Mutations in a minibinder designed against thiamine-phosphate pyrophosphorylase

A tryptophan projecting from an alanine-rich helix is the most distinctive residue of this site on thiamine-phosphate pyrophosphorylase, the target. Arginines and proline-containing loops lie around it. All structures and outcomes here are computed predictions, not laboratory measurements.

Target sequence: MTFIRHAPRRGQPPARLLLSDPARLPDPRAAAARLPPGSGVLARDVAPGLLPGLARLCRARGLVLLVSGEGRVALRLRAGLHLPDRRPARHLLPFLAARRAGAPWAALSVAAHGRPGLARGRRLAADFVLLSPVFPTRSHPGAPSLGVWRFAALAARAGRPVLALGGMTRRNARRVPTAGFAAIDGLG

Starting binder sequence: MPYRLDEPLNVVLRIGDDELRADFPRVTGPITVRASSGRRYVAIAVPRADGTVIVMAKPADMSPDEADAVLSRTMFRATRQPDGRWRVRRLPR

Computed backbone of the complex, before any changes:
Amino acid sequence: MTFIRHAPRRGQPPARLLLSDPARLPDPRAAAARLPPGSGVLARDVAPGLLPGLARLCRARGLVLLVSGEGRVALRLRAGLHLPDRRPARHLLPFLAARRAGAPWAALSVAAHGRPGLARGRRLAADFVLLSPVFPTRSHPGAPSLGVWRFAALAARAGRPVLALGGMTRRNARRVPTAGFAAIDGLG
Amino acid sequence: MPYRLDEPLNVVLRIGDDELRADFPRVTGPITVRASSGRRYVAIAVPRADGTVIVMAKPADMSPDEADAVLSRTMFRATRQPDGRWRVRRLPR
């Protein structure tokens, strides 16, 4: 049987996850087109008119697509769903129903900044958790960050695959013991 | 599908002049191990998608921030061998 997958393989989260951003990368399509197959794209705050074209691109390139916070959008696009921290996702239950029914595109990820988010990832059996911030970021200079050791200690107890987010580059990702990493740029 | 050790991981790590036997009984740590010198270390194991495991260790009294400064000496990759044993290599910087 052959089908187009938007979800990561079981136990194999994307090694690279491209994040859109309204200020820095409002249209992620060009950057996504340069990613290797099996990479991921997380569409956060992408203009709705761009989403169908992004979904088509991800299917054609073998990329995992997730959208943030809205299960109806995920269902319509046949994309995964990302649960942001501290904000409830809309229409989570219909999305989870499709996932339980075996929809091959229904990847699930959750944001985490520490133990509570990791616990949520375990409770929901998320395909991966985004743990942040690992390093200082331009968005929040001076804000506390985990560093590699604390990241590793949390990831070791997560019970789910953990991707690193926050100040990540290809260079520093080599020093982080993670399943993969997420960034707005620098994934090439 | 949980990202944890499905089987015991037993490795020997060399950090400076110290030798550590790190035994993870299906958990990723942290665990405390005593080196050949008698010095206490804390070790953790983080499984990767490719089936390898990253193992890190630091002296127990070293802060996480200090440990981050010396990762090139304290970070290892464990690879499952066909005979069922684990081979450990220090990760390059």

In the starting complex, binder residues Ile44, Met56, Lys58, Pro64 and Ala67 gather around target Trp149. The binder's Asp68 hydrogen-bonds to the backbone of target Val148 and Trp149, and its Asp65 forms a salt bridge with target Arg150. Binder Val46 and Ile54 cover target Pro177, while binder Tyr3 reaches target Gly11, Pro13 and Pro161. Each variant is made from, and compared with, the best design so far, called the working design.

The K58G variant is predicted to be far worse. Binder Lys58 lies against target Trp149, and with glycine in its place no reliable binding pose emerges. Lysine's long side chain can cover an indole ring, whereas glycine offers no such surface and may also loosen the strand. The mutation is dropped.

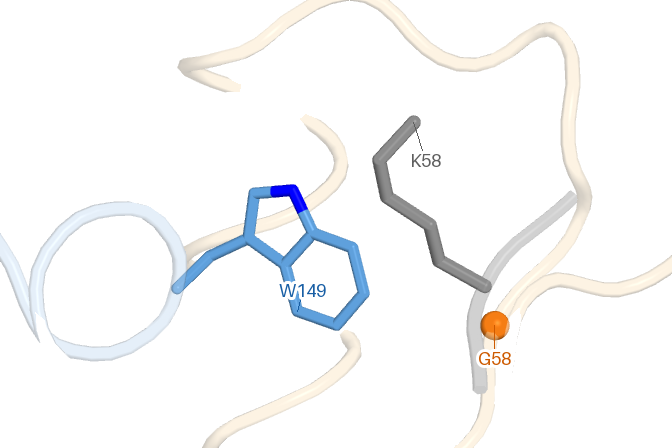
K58G beside target Trp149, with the old side chain in gray, the new residue in orange and the target in blue. Throughout, dashed lines are the polar contacts of just the one model drawn; the text goes by what most predictions agree on, which may be fewer bonds.

Once P30E is introduced, the design is predicted to bind more tightly. Binder Pro30 rests against target Arg157, whereas glutamate forms a salt bridge with it. Charge pairing plausibly explains the gain, which comes even though binder Tyr3 loses packing with target Gly11 and Pro161, and binder Thr28 its hydrogen bond to target Ala156. P30E enters the working design.

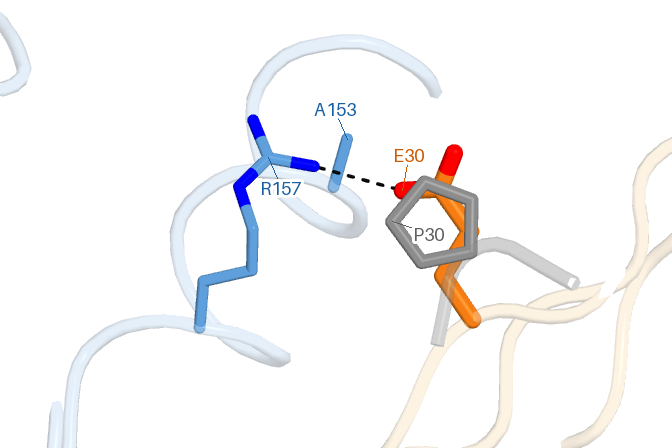
P30E with target Ala153 and Arg157.

According to the model, V46Y with K58Y likely diminishes binding greatly. Binder Val46 contacts target Ala156 and Pro177; its replacement meets Ala155, Pro177 and Thr178 and hydrogen-bonds to the Val162 backbone. Binder Tyr58 remains against target Trp149, as the lysine does. The contacts alone do not explain the loss, though either ring may be too bulky. Neither mutation is kept.

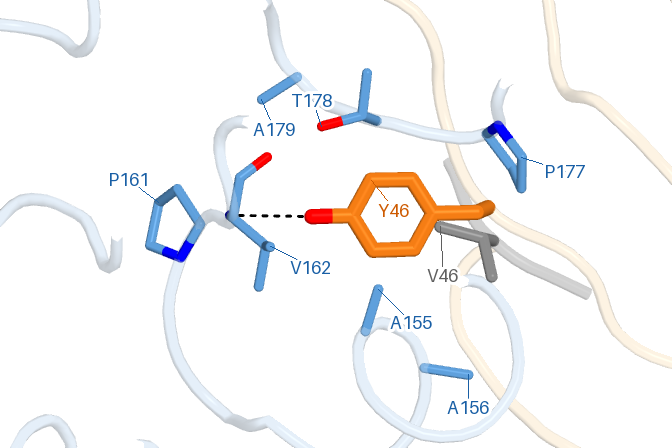
V46Y among target Ala155, Ala156, Val162, Pro177 and Thr178.

One would expect the variant carrying V42I and P47A to bind more tightly than the working design. Binder position 42 contacts target Trp149 before and after. Binder Pro47 has no steady partner, while alanine grazes target Thr178 and Ala179, and binder Tyr3 now settles against target Pro13, Pro161 and Ala179. Removing proline may let the strand adjust, but neither mutation can be credited alone. Both are carried forward.

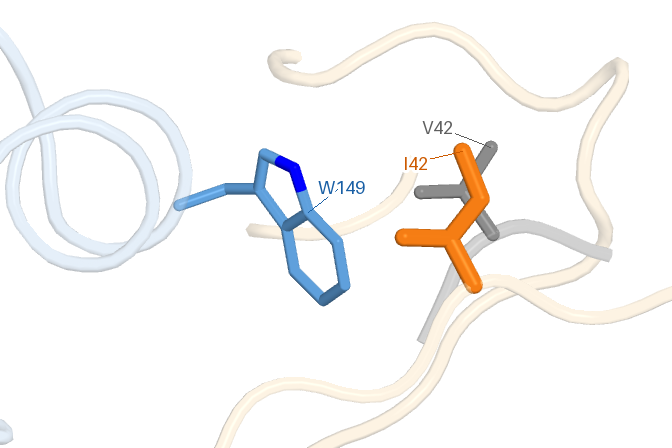
V42I beside target Trp149.

With I42S and P92D, the binder is modelled to associate about as readily as the working design. Serine, like isoleucine, contacts target Trp149, and aspartate, like proline, only brushes target Arg175. Binder Met75 gains contact with target Pro177. Position 42 apparently does not require a large hydrophobic side chain, unless the mutations offset each other. Neither is retained.

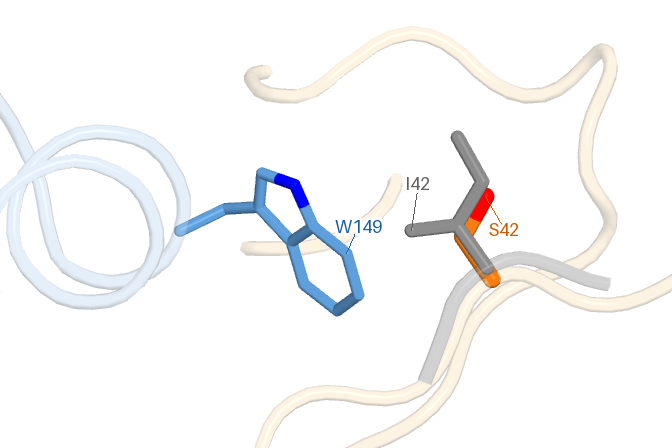
I42S beside target Trp149.

The model suggests that P92Q does not appreciably affect recognition of the target. Proline and glutamine both make only glancing contact with target Arg175, so this binder loop position is probably too peripheral for a new amide to help. Pro92 stays.

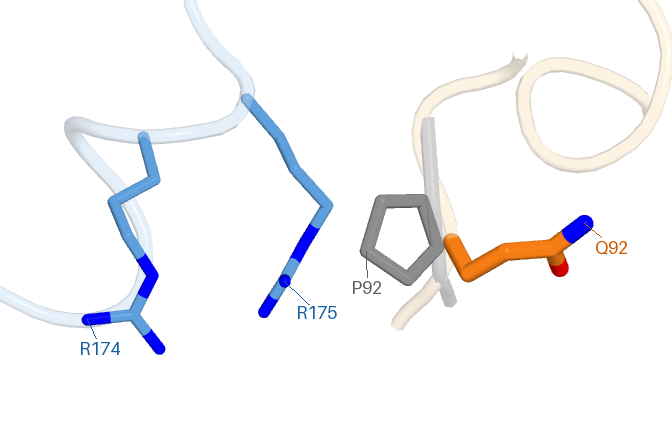
P92Q near target Arg174 and Arg175.

For Y3R with V46R, the prediction is much worse. Binder Tyr3 lies against target Pro13, Pro161 and Ala179, but arginine there finds no lasting contact. At binder position 46, arginine keeps target Pro177 and gives up Ala155 and Thr178. Binder Ala49 also loses its contact with target Ala15 and its backbone hydrogen bond to Ala179. Long, charged side chains seem poorly matched to these largely nonpolar surfaces, though the separate effects are unknown. Both are discarded.

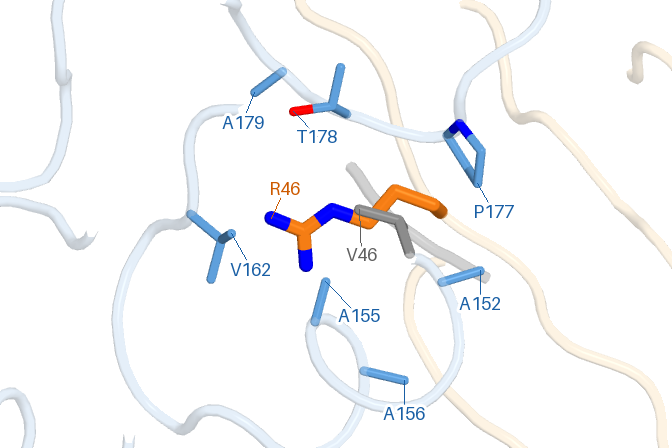
V46R among target Ala152, Ala155, Pro177 and Thr178.

With P92A in place, predicted binding is neither tighter nor weaker. Alanine skims target Arg175 just as proline does, which suggests that the proline ring contributes little to the interface. The working design is unchanged.

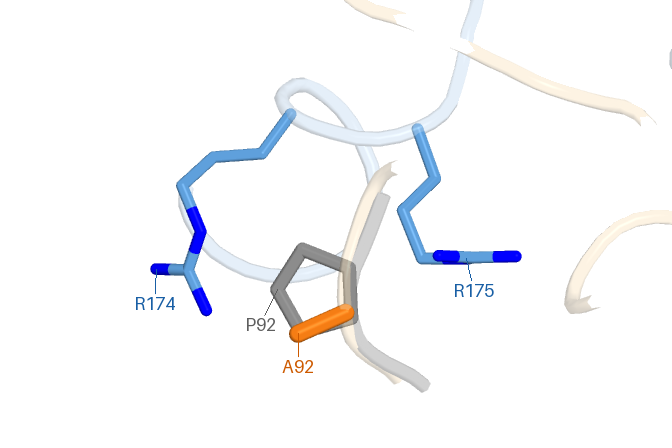
P92A near target Arg174 and Arg175.

By the model's account, R48Q likely diminishes binding. Binder Arg48 hydrogen-bonds to the backbone of target Ala173 and Val176, whereas glutamine simply leans on target Pro177. Binder Tyr3 also loses its packing. Arginine's reach and multiple hydrogen-bond donors probably suit the backbone carbonyls at the end of this target helix better than a shorter, neutral amide does. Arg48 is kept.

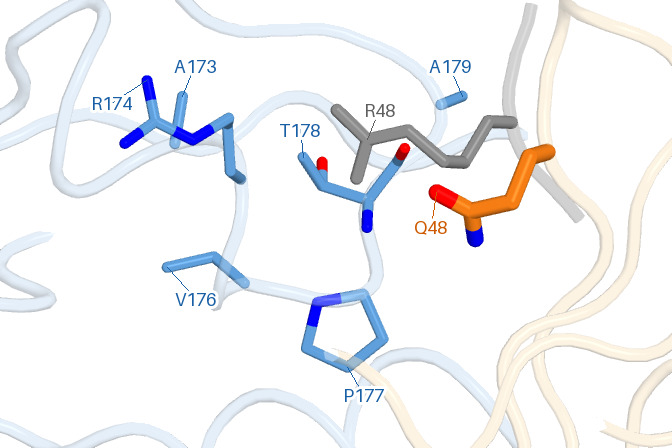
R48Q with target Ala173, Val176 and Pro177.

The L71Y variant is expected to bind about as tightly as the working design. Binder Leu71 contacts target Val148, while tyrosine has no stable partner. Binder Ala67 leaves target Trp149, and the backbone of binder Ala49 gains a hydrogen bond to target Gln12. These changes may cancel, or the leucine contact may matter little. The mutation is not adopted.

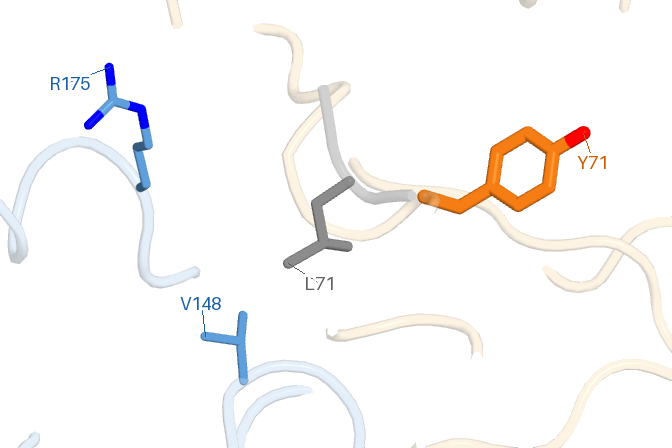
L71Y near target Val148 and Arg175.

Carrying P64L, the binder is computed to associate about as readily as before. Binder Pro64 touches target Trp149 and Arg150, but leucine keeps only Arg150. Binder Asp65 loses its salt bridge to that arginine, while binder Met56 gains contact with target Ala152. This salt bridge therefore appears dispensable, at least here. Pro64 remains.

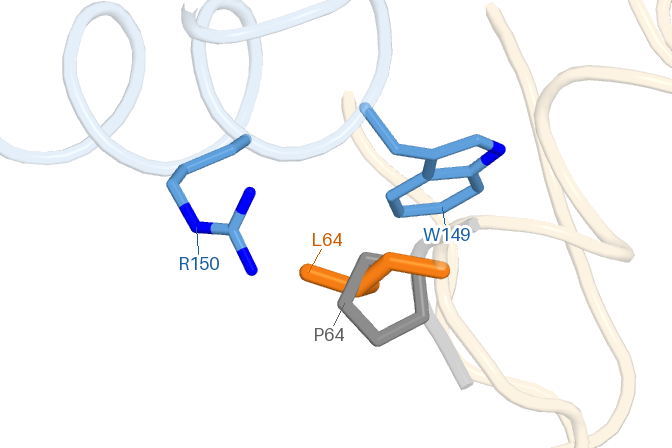
P64L beside target Trp149 and Arg150.

Modelling suggests that V46R with R48Y severely hinders recognition. Binder position 46 retains target Ala155 but loses Pro177 and Thr178. Binder Tyr48 now lies against those residues and hydrogen-bonds to the backbone of target Val176 and Thr178, replacing arginine's bonds to Ala173 and Val176. Binder Tyr3 loses its packing. Both variants containing V46R fare badly, consistent with a poor fit for arginine, although neither isolates it. The pair is dropped.

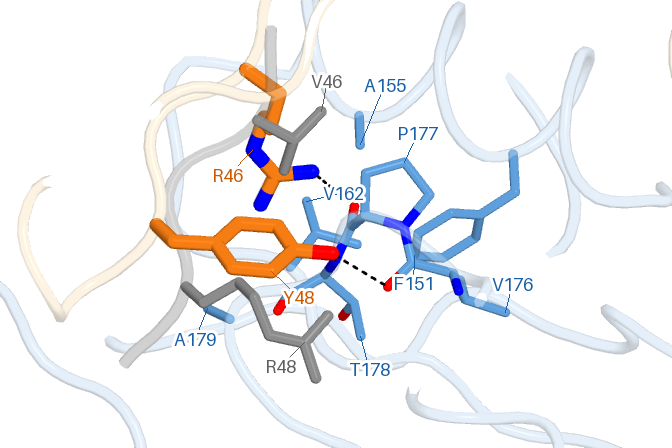
V46R and R48Y with target Ala155, Val176, Pro177 and Thr178.

In a word, the prediction for M75E with L91F is worse. Binder Met75 lies along target Arg175, and glutamate keeps that contact and adds a salt bridge. Binder Leu91 grazes target Arg174 and Arg175, while phenylalanine sits more fully against Arg175. Binder Tyr3, however, loses its packing, so the local gains may come with an unfavorable shift of the whole binder. Neither mutation is kept.

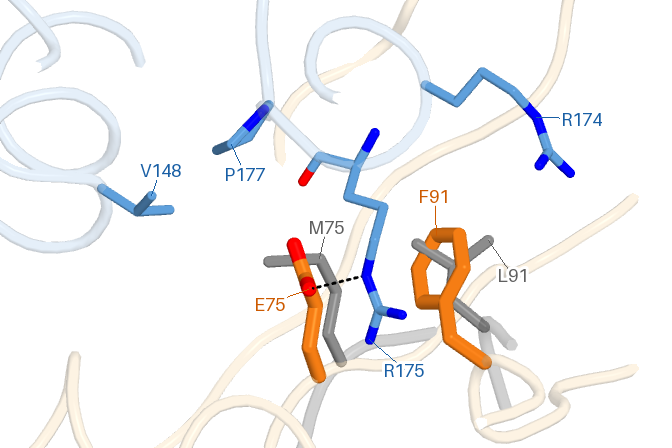
M75E and L91F near target Val148, Arg174, Arg175 and Pro177.

Once E30P and A57V are introduced, the design becomes a far weaker binder in the model. Restoring proline trades the salt bridge to target Arg157 for simple contact, while binder position 57 scarcely reaches target Trp149 in either form. Binder Tyr3 leaves target Pro13 and Ala179, and binder Thr28 leaves target Ala156. The result fits the earlier benefit of Glu30, though A57V may contribute. Both mutations are set aside.

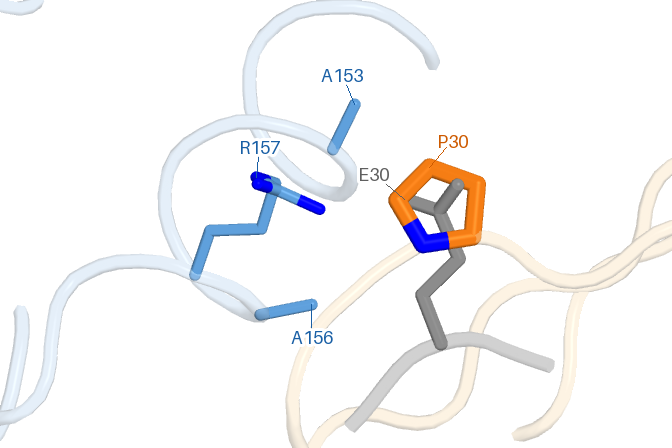
E30P with target Ala153, Ala156 and Arg157.

The calculation indicates that Y3Q with A47L likely reduces binding. Glutamine makes no persistent contact where binder Tyr3 meets target Pro13, Pro161 and Ala179. Binder Leu47, like alanine, only skims target Thr178 and Ala179. Aromatic rings stack well against prolines, so losing tyrosine is a plausible cause, although an effect of leucine cannot be excluded. The working design stands.

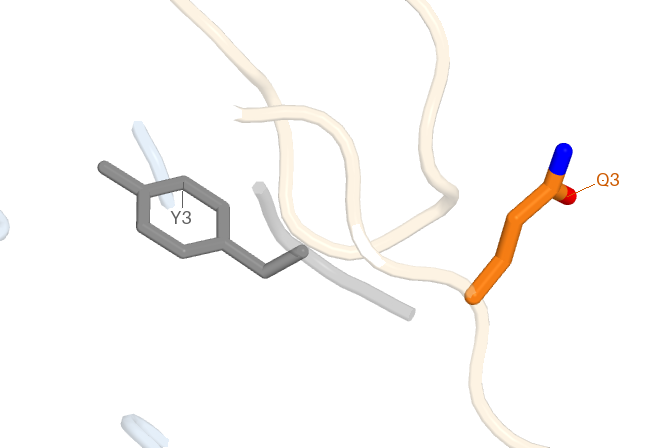
Y3Q with the old binder laid onto the new pose and no target residue close enough to draw.

One would expect the variant with T28V and M75W to bind much more weakly. Binder position 28 touches target Ala156 as either threonine or valine. Tryptophan keeps methionine's contact with target Arg175 and adds Pro177, but binder Tyr3 again loses its packing. The bulky indole may displace the binder, though its share of the loss is not isolated. Neither mutation is retained.

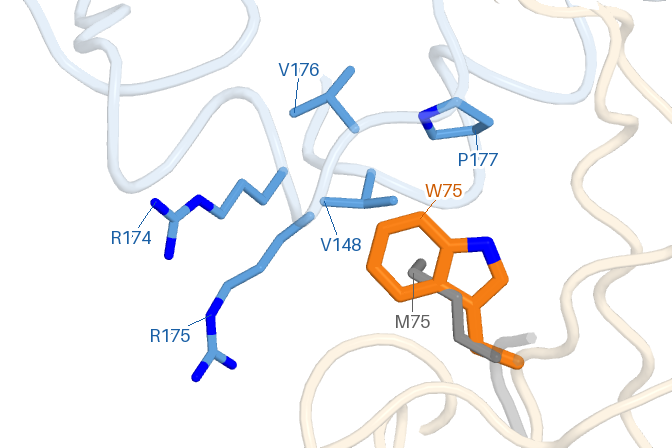
M75W among target Val148, Arg175 and Pro177.

With T28H and A67Y, the binder is predicted to associate about as readily as the working design. Histidine preserves threonine's contact with target Ala156 and adds a hydrogen bond to the Ala155 backbone, while tyrosine, like alanine, meets target Trp149. Binder Arg48 and Ala49 gain hydrogen bonds to target Arg174 and Gln12, respectively. The contacts do not explain why these additions bring no net benefit. The pair is not carried forward.

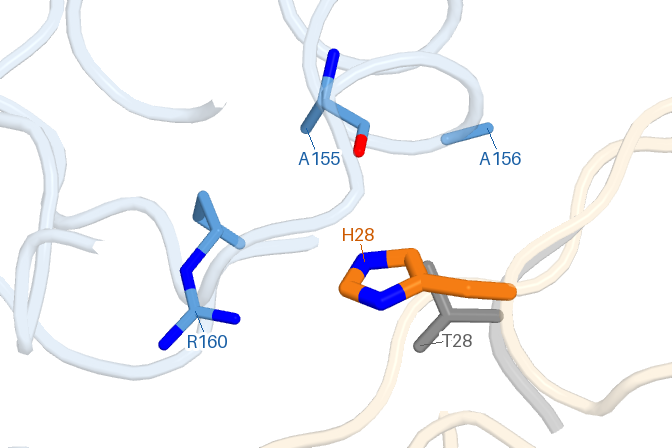
T28H near target Ala155, Ala156 and Arg160.

The best design overall carries P30E, V42I and P47A. It is predicted to bind far better than the starting design, and its interface is modelled with confidence.

Final binder sequence: MPYRLDEPLNVVLRIGDDELRADFPRVTGEITVRASSGRRYIAIAVARADGTVIVMAKPADMSPDEADAVLSRTMFRATRQPDGRWRVRRLPR

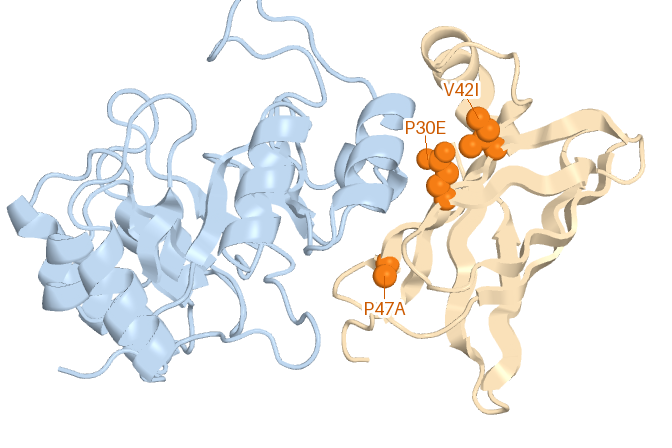
The final complex, with the target pale blue, the binder pale orange and the side chains changed by P30E, V42I and P47A as orange spheres.

The predictions favor a binder that covers target Trp149 and Pro177 and places polar groups selectively around them. Single mutations give the clearest support for three binder positions: a long side chain such as Lys58 against target Trp149, an acidic Glu30 opposite target Arg157, and Arg48 donating hydrogen bonds to the target backbone. Paired mutations further point to a compact hydrophobic residue at binder position 46 and an aromatic ring at position 3, whose packing lapses in many of the poorer variants. Binder Ile42 and Ala47 are favored as a pair. Binder Ile44, Ile54 and Met56 supply hydrophobic cover, and Ala49 and Asp68 bond to the target backbone, but these positions are untested.

The predictions argue against glycine at binder position 58 and glutamine at 48 and, less directly, against bulky or charged residues at 46, flexible polar ones at 3, and glutamate or tryptophan at 75. Binder positions 64, 71 and 92 tolerate the substitutions tried without gaining from them. An added salt bridge or hydrogen bond does not by itself ensure better predicted binding, so each is best judged alongside what happens across the rest of the interface.